Q: A loop lysine on the sulfur relay protein TusB/DsrH from Pasteurellaceae meets all three heavy-chain CDRs of an antibody Fv.

The target is: MLYTLSKAQYDKQELTTLLAQLQPTDALLLWQDGVLQAVKNPQLFTNRENVVALAQDLQARNLTTTVKTISLEQAVKLTEAFYPQMSL

The starting Fv is: VH: QVQLQQSGPRLVRPSQTLSLTCAISGDSVSNELNYWSWIRQSPSRGLEWLGRTYYDLSWKNDYAVSVKSRITVNPDTSRNQFTLQLNSVTPEDTALYYCARRPFIRSPNNKDYWGQGTLVTVSS VL: QSALTQPASVSGSPGQSITISCTGTSSIAEYMNHITWYQQHPDKAPKVLLYYVSYRPSGVSSRFSGSKSGNTASLTISGLQAEDQADYHCSSKASDTTYVFGGGTKLTVL

The predicted pose of the binder on its target:
Amino acid sequence: MLYTLSKAQYDKQELTTLLAQLQPTDALLLWQDGVLQAVKNPQLFTNRENVVALAQDLQARNLTTTVKTISLEQAVKLTEAFYPQMSL
Amino acid sequence: QVQLQQSGPRLVRPSQTLSLTCAISGDSVSNELNYWSWIRQSPSRGLEWLGRTYYDLSWKNDYAVSVKSRITVNPDTSRNQFTLQLNSVTPEDTALYYCARRPFIRSPNNKDYWGQGTLVTVSS
Amino acid sequence: QSALTQPASVSGSPGQSITISCTGTSSIAEYMNHITWYQQHPDKAPKVLLYYVSYRPSGVSSRFSGSKSGNTASLTISGLQAEDQADYHCSSKASDTTYVFGGGTKLTVL
Repeated sequence: MLYTLSKAQYDKQELTTLLAQLQPTDALLLWQDGVLQAVKNPQLFTNRENVVALAQDLQARNLTTTVKTISLEQAVKLTEAFYPQMSL
Repeated sequence: QVQLQQSGPRLVRPSQTLSLTCAISGDSVSNELNYWSWIRQSPSRGLEWLGRTYYDLSWKNDYAVSVKSRITVNPDTSRNQFTLQLNSVTPEDTALYYCARRPFIRSPNNKDYWGQGTLVTVSS
Repeated sequence: QSALTQPASVSGSPGQSITISCTGTSSIAEYMNHITWYQQHPDKAPKVLLYYVSYRPSGVSSRFSGSKSGNTASLTISGLQAEDQADYHCSSKASDTTYVFGGGTKLTVL
């Protein structure tokens, strides 16, 4: 499955619980205001190989992160490999 | 179909630089979804992960601690390839060298690809 | 002196099940959900059998299965066949950005 985070604010305990339920073969995309989670709570994404953030949304907000980033073109390819999509 | 074709010299003298090339077909070295890696294999040490290059807003590298002071892995986007340089080689660097493409996120449909291997002998 | 330890060799007869272990040091324990198993026949590159402990790529036989308990991962080969005679390697992340291999295990089919 592909999960997405799009909101600027998440309760940290709820987000931690949601992330604990992901399978390692699922993908998590941080996009729109959801890219803020890669900066606000970087420790939640440590030791995960299944998390990416949309580079254009980080750049639009002048943000930098240690989370892997991808272009919009590669995000489209991600949706072809991981389905269905669920917004968190 | 993705293919990795290795090239480079098979004999290198001690203290010189080992240089290998991995040519890519069926994908781009600039594909952000992949790691471009070098691995070597010897009878005494088995498989050793050496390092990688990948694109994430800029070109990035990660290297094994054991070789970090001597290794460079570079992309070549114009030729669609990536290279290994290992400086100041000794006979302990004698090994079968592989290049590999590893997906950033593994899934049943997103598999690894390996080059054919290049046996490099370091001898005077 | 890898952070991952495998037996040097194992053997079994056709039709039997065998298990190959891969034990990590405490320093890499947090990364061992990233255990990957490889099969390597003579003069060939390694091939992924399992990743993330127990997940199989498309085209890998269901006779290969994986598990982990504590710091020890296990590869099980059921219904052993002559073609299974090969070297088997485990790997894991060793840090957020680096990887390590075990010493390898030679499987002999008797």

How should I read its variants?

A: Every structure and binding effect here is a computer prediction, not a measurement. HC and LC mark the binder's heavy and light chains, each numbered sequentially. Each step is compared with the best design so far.

Q: What does HC E32D with LC Y51F do?

A: HC E32 contacts target K68, I70, S71 and Q74, while framework LC Y51 rests on target T25. The calculation favors the pair, and both carry forward. D32 keeps the backbone-mediated hydrogen bonds to K68 and S71, and F51 still meets T25, suggesting that a shorter acid and a plain ring suffice.

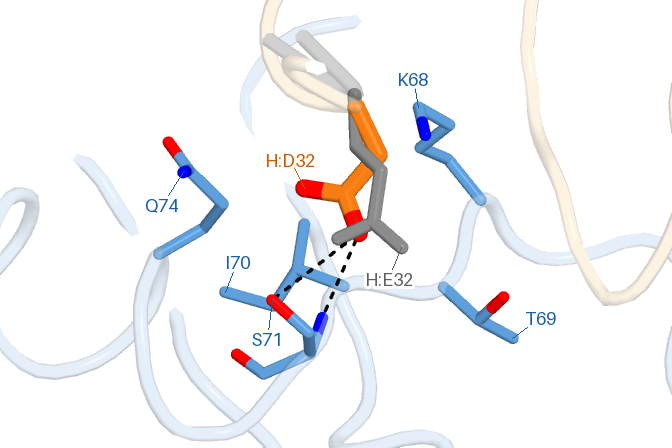
HC E32D near target K68, I70, S71 and Q74, with the old side chain gray, the new orange and the target blue. Here and below, any dashes link polar atoms that lie close in one sampled model; the text goes by what most predictions agree on, which may be fewer bonds.

Q: And HC R102M/F104N, in CDR-H3?

A: R102 forms a salt bridge with target E49, and F104 lies against target E49, V52 and K68. This is strongly disfavored. No reliable complex emerges; losing the charge, the ring or both may be responsible.

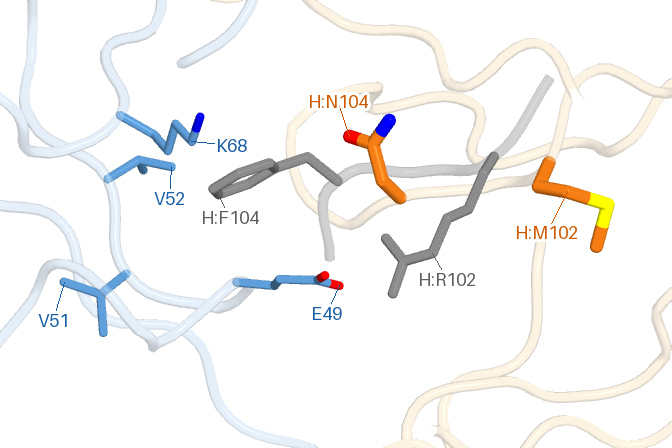
HC R102M/F104N near target E49, V52 and K68.

Q: What about HC R102N with LC Y31Q?

A: R102 pairs with target E49, while Y31 only grazes target N47. The calculation disfavors it. Neither replacement holds a contact, and new contacts with target V52 and N50 apparently fail to compensate.

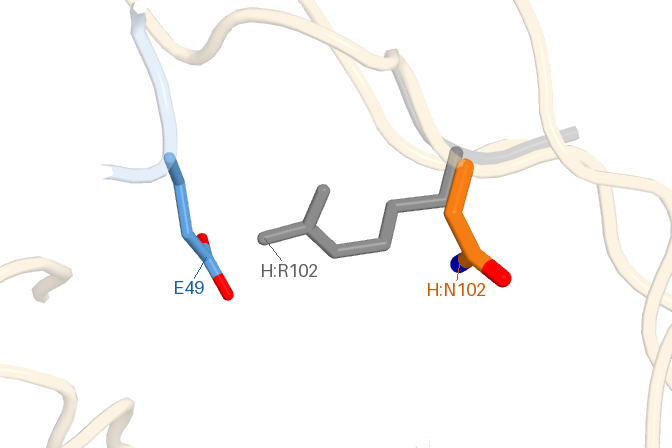
HC R102N beside target E49.

Q: How does HC L33T with LC D96E fare?

A: L33, in CDR-H1, leans on target Q74, and D96 brushes target N47. The pair is heavily disfavored, with no dependable binding geometry. Lost leucine packing is plausible, but the mutations cannot be separated.

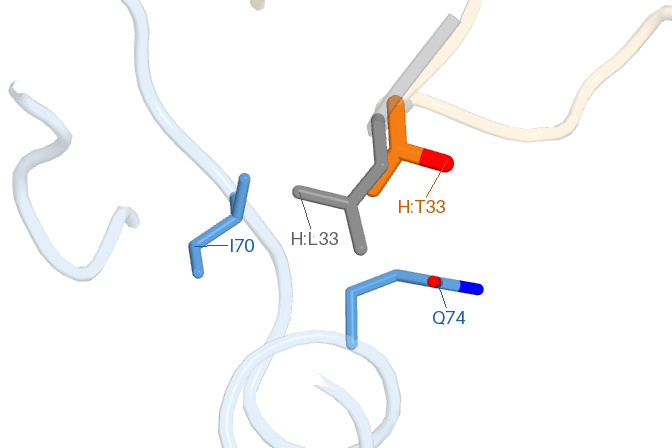
HC L33T near target I70 and Q74.

Q: And HC I105S with LC H34R?

A: I105 touches target A27, N50 and F82, and H34 touches target E49. The calculation is about indifferent, so neither is kept. S105 still meets F82 and bonds to E49's backbone, R34 bonds to the backbone of target N47, and CDR-H3 reaches target A81. New hydrogen bonds may offset lost packing.

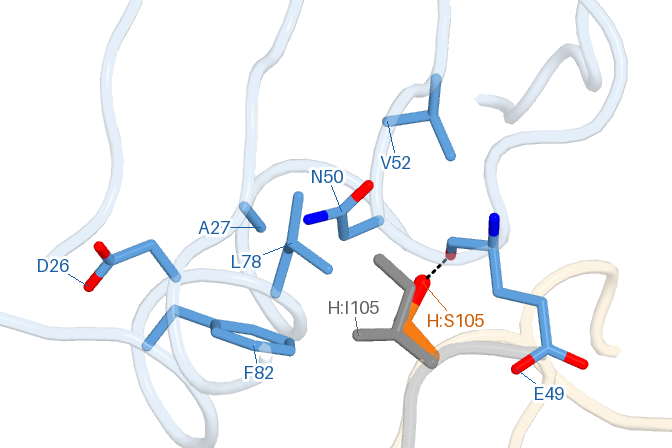
HC I105S among target A27, E49, N50 and F82.

Q: What happens with HC D32N and LC Y52R?

A: D32 engages target K68, I70, S71 and Q74; Y52, in CDR-L2, covers target P24 and bonds to target E49. They are strongly disfavored, leaving no trustworthy pose. Both make the binder more positive, and one removes a ring, either of which could matter.

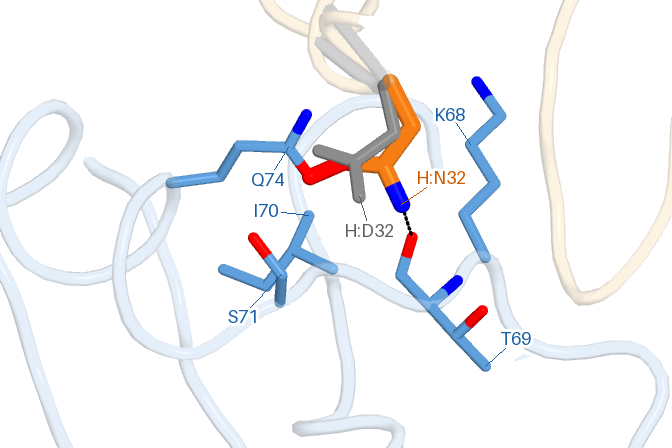
HC D32N near target K68, I70, S71 and Q74.

Q: What about HC F104V alone?

A: F104 lies against target E49, V52 and K68. Valine is favored by the calculation and carries forward. It touches only K68, but HC Y54 now meets K68 too, HC I105 reaches target L78, and the HC R106 backbone bonds to target N50. A smaller nonpolar side chain probably lets the loops settle closer.

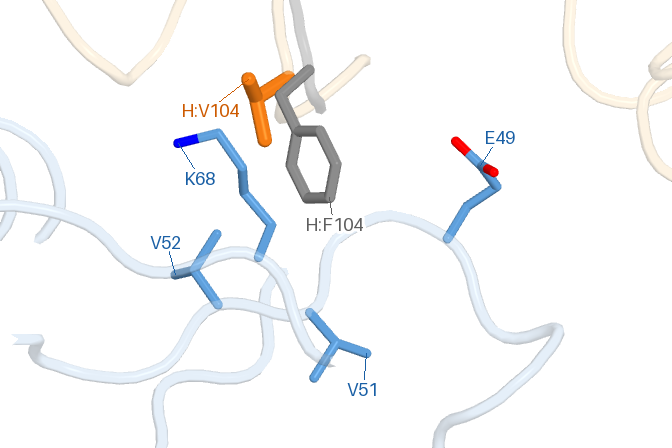
HC F104V near target E49, V52 and K68.

Q: And HC Y54N, in CDR-H2?

A: The tyrosine lies along target K68. Its replacement is disfavored. N54 hydrogen-bonds to K68, but HC Y35 loses that lysine and HC I105 loses target L78. A ring against lysine's hydrocarbon stem seems worth more than the bond.

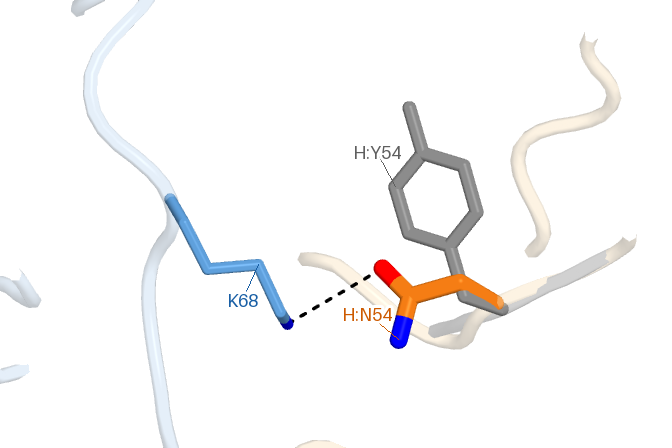
HC Y54N beside target K68.

Q: What does HC D32E/Y54N give?

A: D32 contacts target K68, I70 and S71, and Y54 flanks K68. The calculation strongly disfavors this. E32 bonds to S71's side chain instead of its backbone, and N54 bonds to K68. The costs appear to accumulate, despite a new salt bridge from HC D56 to K68.

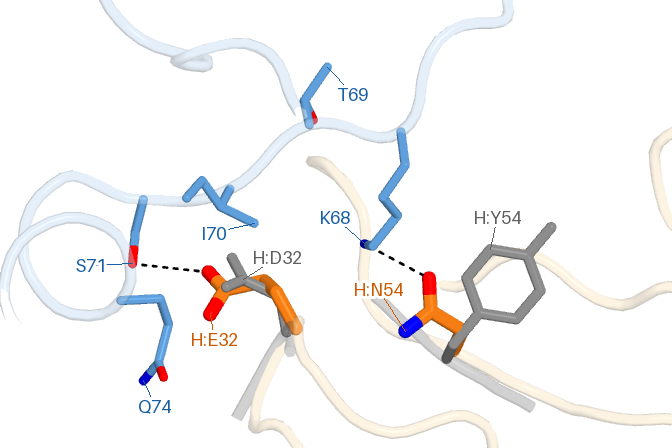
HC D32E/Y54N near target K68, I70, S71 and Q74.

Q: How about HC Y54S?

A: Again the ring against target K68 is replaced, and the result is sharply disfavored. Serine scarcely reaches the lysine, and contacts elsewhere with target F82, E49 and Q74 drop away. It is probably too small for this space.

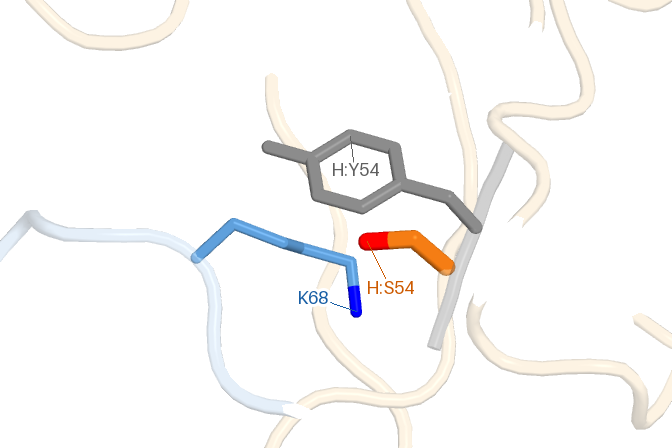
HC Y54S beside target K68.

Q: And HC D32E by itself?

A: D32 sits on target I70 and bonds to target K68 and the S71 backbone. Glutamate is disfavored. The S71 bond shifts to its side chain, HC N31 leaves target Q74, and HC L57 leaves target A55 and Q59. The extra methylene may push neighboring residues away.

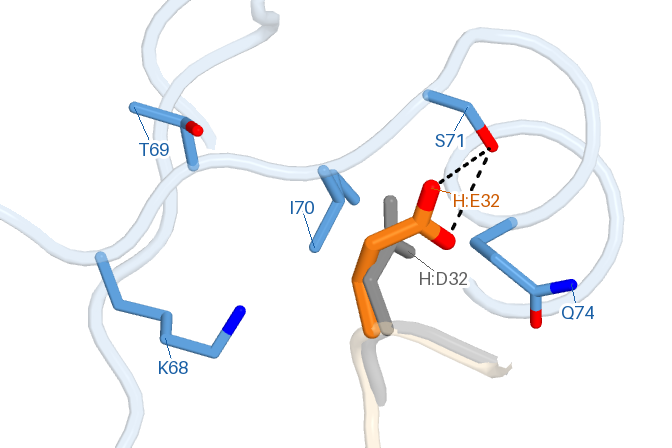
HC D32E near target K68, I70, S71 and Q74.

Q: What does HC L33I do?

A: L33 spans target I70 and Q74. The calculation heavily disfavors its isomer. I33 keeps Q74 but loses I70, and some packing on target K68 and L78 goes too, despite gains elsewhere. Branching next to the backbone likely fits poorly.

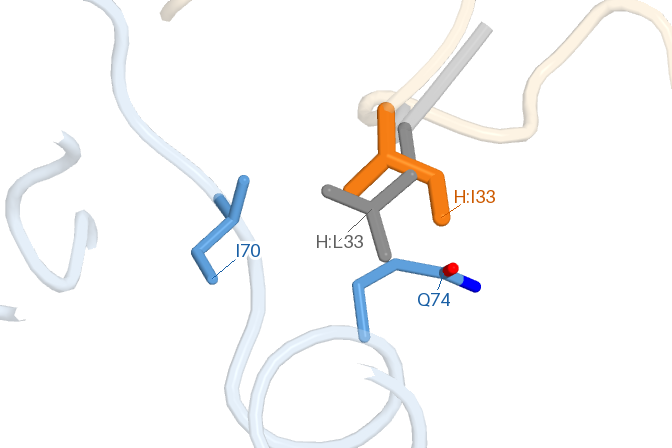
HC L33I near target I70 and Q74.

Q: And HC L33S/R106Y?

A: L33 covers target I70 and Q74, while R106 bonds through its backbone to target N50. This step is strongly disfavored and yields no credible complex. That fits a need for leucine, though R106Y may contribute.

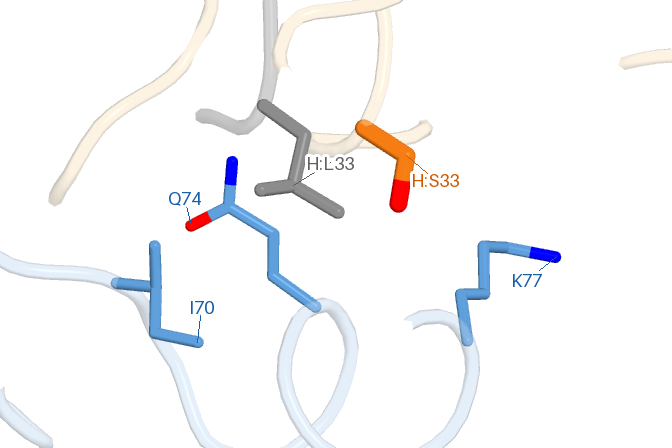
HC L33S near target I70, Q74 and K77.

Q: How does HC I105T/R106P compare?

A: I105 nestles among target N50, L78 and F82, beside R106's backbone bond to N50. It is disfavored by a wide margin. Those contacts all persist, so they do not explain it. Burying a hydroxyl or constraining the loop with proline might be costly.

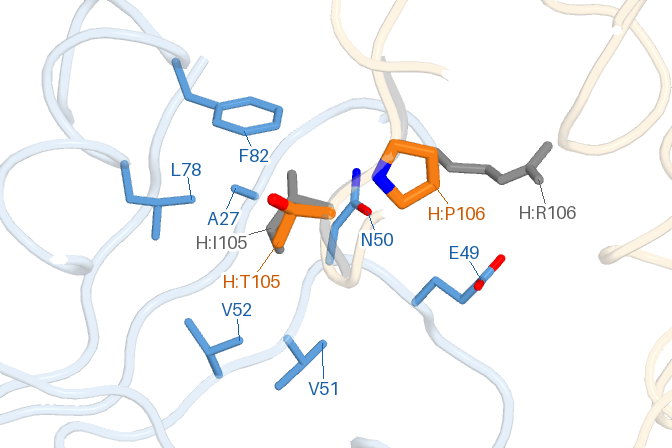
HC I105T/R106P near target N50, L78 and F82.

Q: What about HC Y55L/L57M, in CDR-H2?

A: Y55's backbone bonds to target K68, and L57 touches target A55, Q59 and T69. The calculation favors the pair, which becomes the best design so far. L55 keeps the bond, M57 adds target L58, and HC N31 gains a bond to target Q74. Flexible methionine may reach farther along the helix, though neither mutation is isolated.

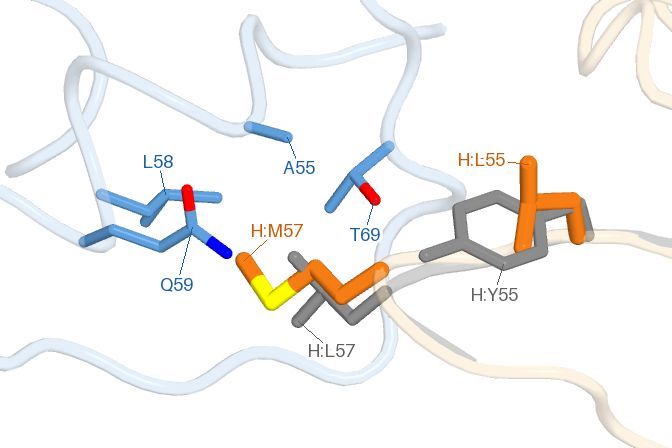
HC Y55L/L57M near target A55, L58, Q59 and T69.

Q: And HC L33Q/R106T?

A: L33 meets target I70 and Q74, and R106's backbone holds target N50. Together the mutations are strongly disfavored. T106 adds a bond to N50, but Q33 loses I70, and HC D32 loses its I70 packing and its bond to target K68. A polar residue may unseat CDR-H1.

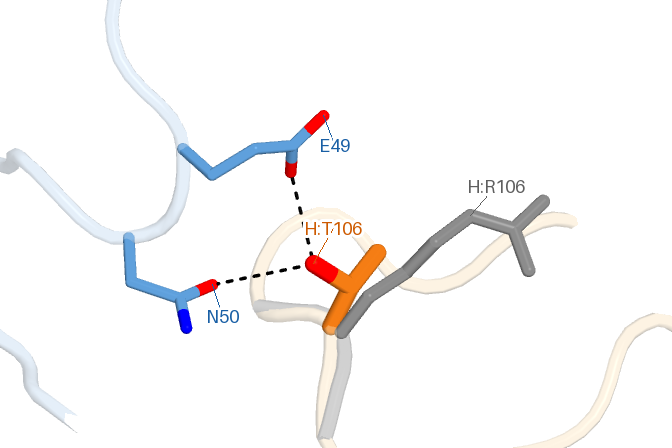
HC R106T near target E49 and N50.

Q: What comes of HC R106H with LC F51S?

A: R106 bonds to target N50, and F51 rests on target T25. The calculation disfavors the change. H106 keeps that bond and adds target E49, but S51 loses T25 and LC Y52 releases N50. Weaker light-chain packing may outweigh the gain.

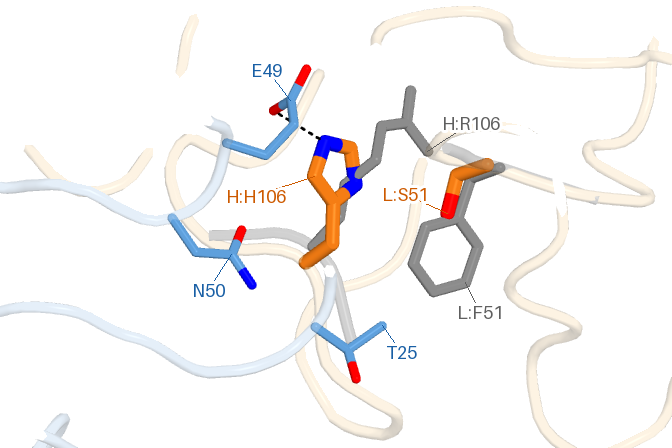
HC R106H and LC F51S near target T25, E49 and N50.

Q: Which design is best overall?

A: The one carrying HC E32D/Y55L/L57M/F104V and LC Y51F, which the calculation strongly favors over the start.

Its sequence is: VH: QVQLQQSGPRLVRPSQTLSLTCAISGDSVSNDLNYWSWIRQSPSRGLEWLGRTYLDMSWKNDYAVSVKSRITVNPDTSRNQFTLQLNSVTPEDTALYYCARRPVIRSPNNKDYWGQGTLVTVSS VL: QSALTQPASVSGSPGQSITISCTGTSSIAEYMNHITWYQQHPDKAPKVLLFYVSYRPSGVSSRFSGSKSGNTASLTISGLQAEDQADYHCSSKASDTTYVFGGGTKLTVL

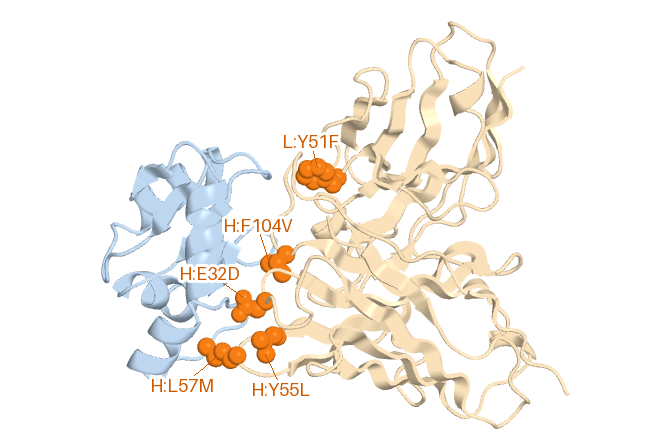
The final complex, with the target pale blue, the binder pale orange and side chains that differ from the start as orange spheres.

Q: What does this target want from a binder?

A: The predictions favor surrounding target K68 with aromatic HC Y35 and Y54, a compact nonpolar HC V104, and backbone bonds from HC D32 and L55. Along target I70, S71 and Q74, they favor a short acid at HC 32 and leucine at HC 33. Methionine at HC 57, alongside L55, suits the helix around target L58.

The favored design also keeps hydrophobic HC I105 against target L78 and F82, light-chain rings over target P24 and T25, and hydrogen bonds from LC H34 and Y52 to target E49.

The predictions argue against small polar residues at HC 54, glutamate at HC 32 and replacing HC L33. Changes at HC R102 or R106 are disfavored too, though only seen in pairs. Added hydrogen bonds seldom make up for lost packing here.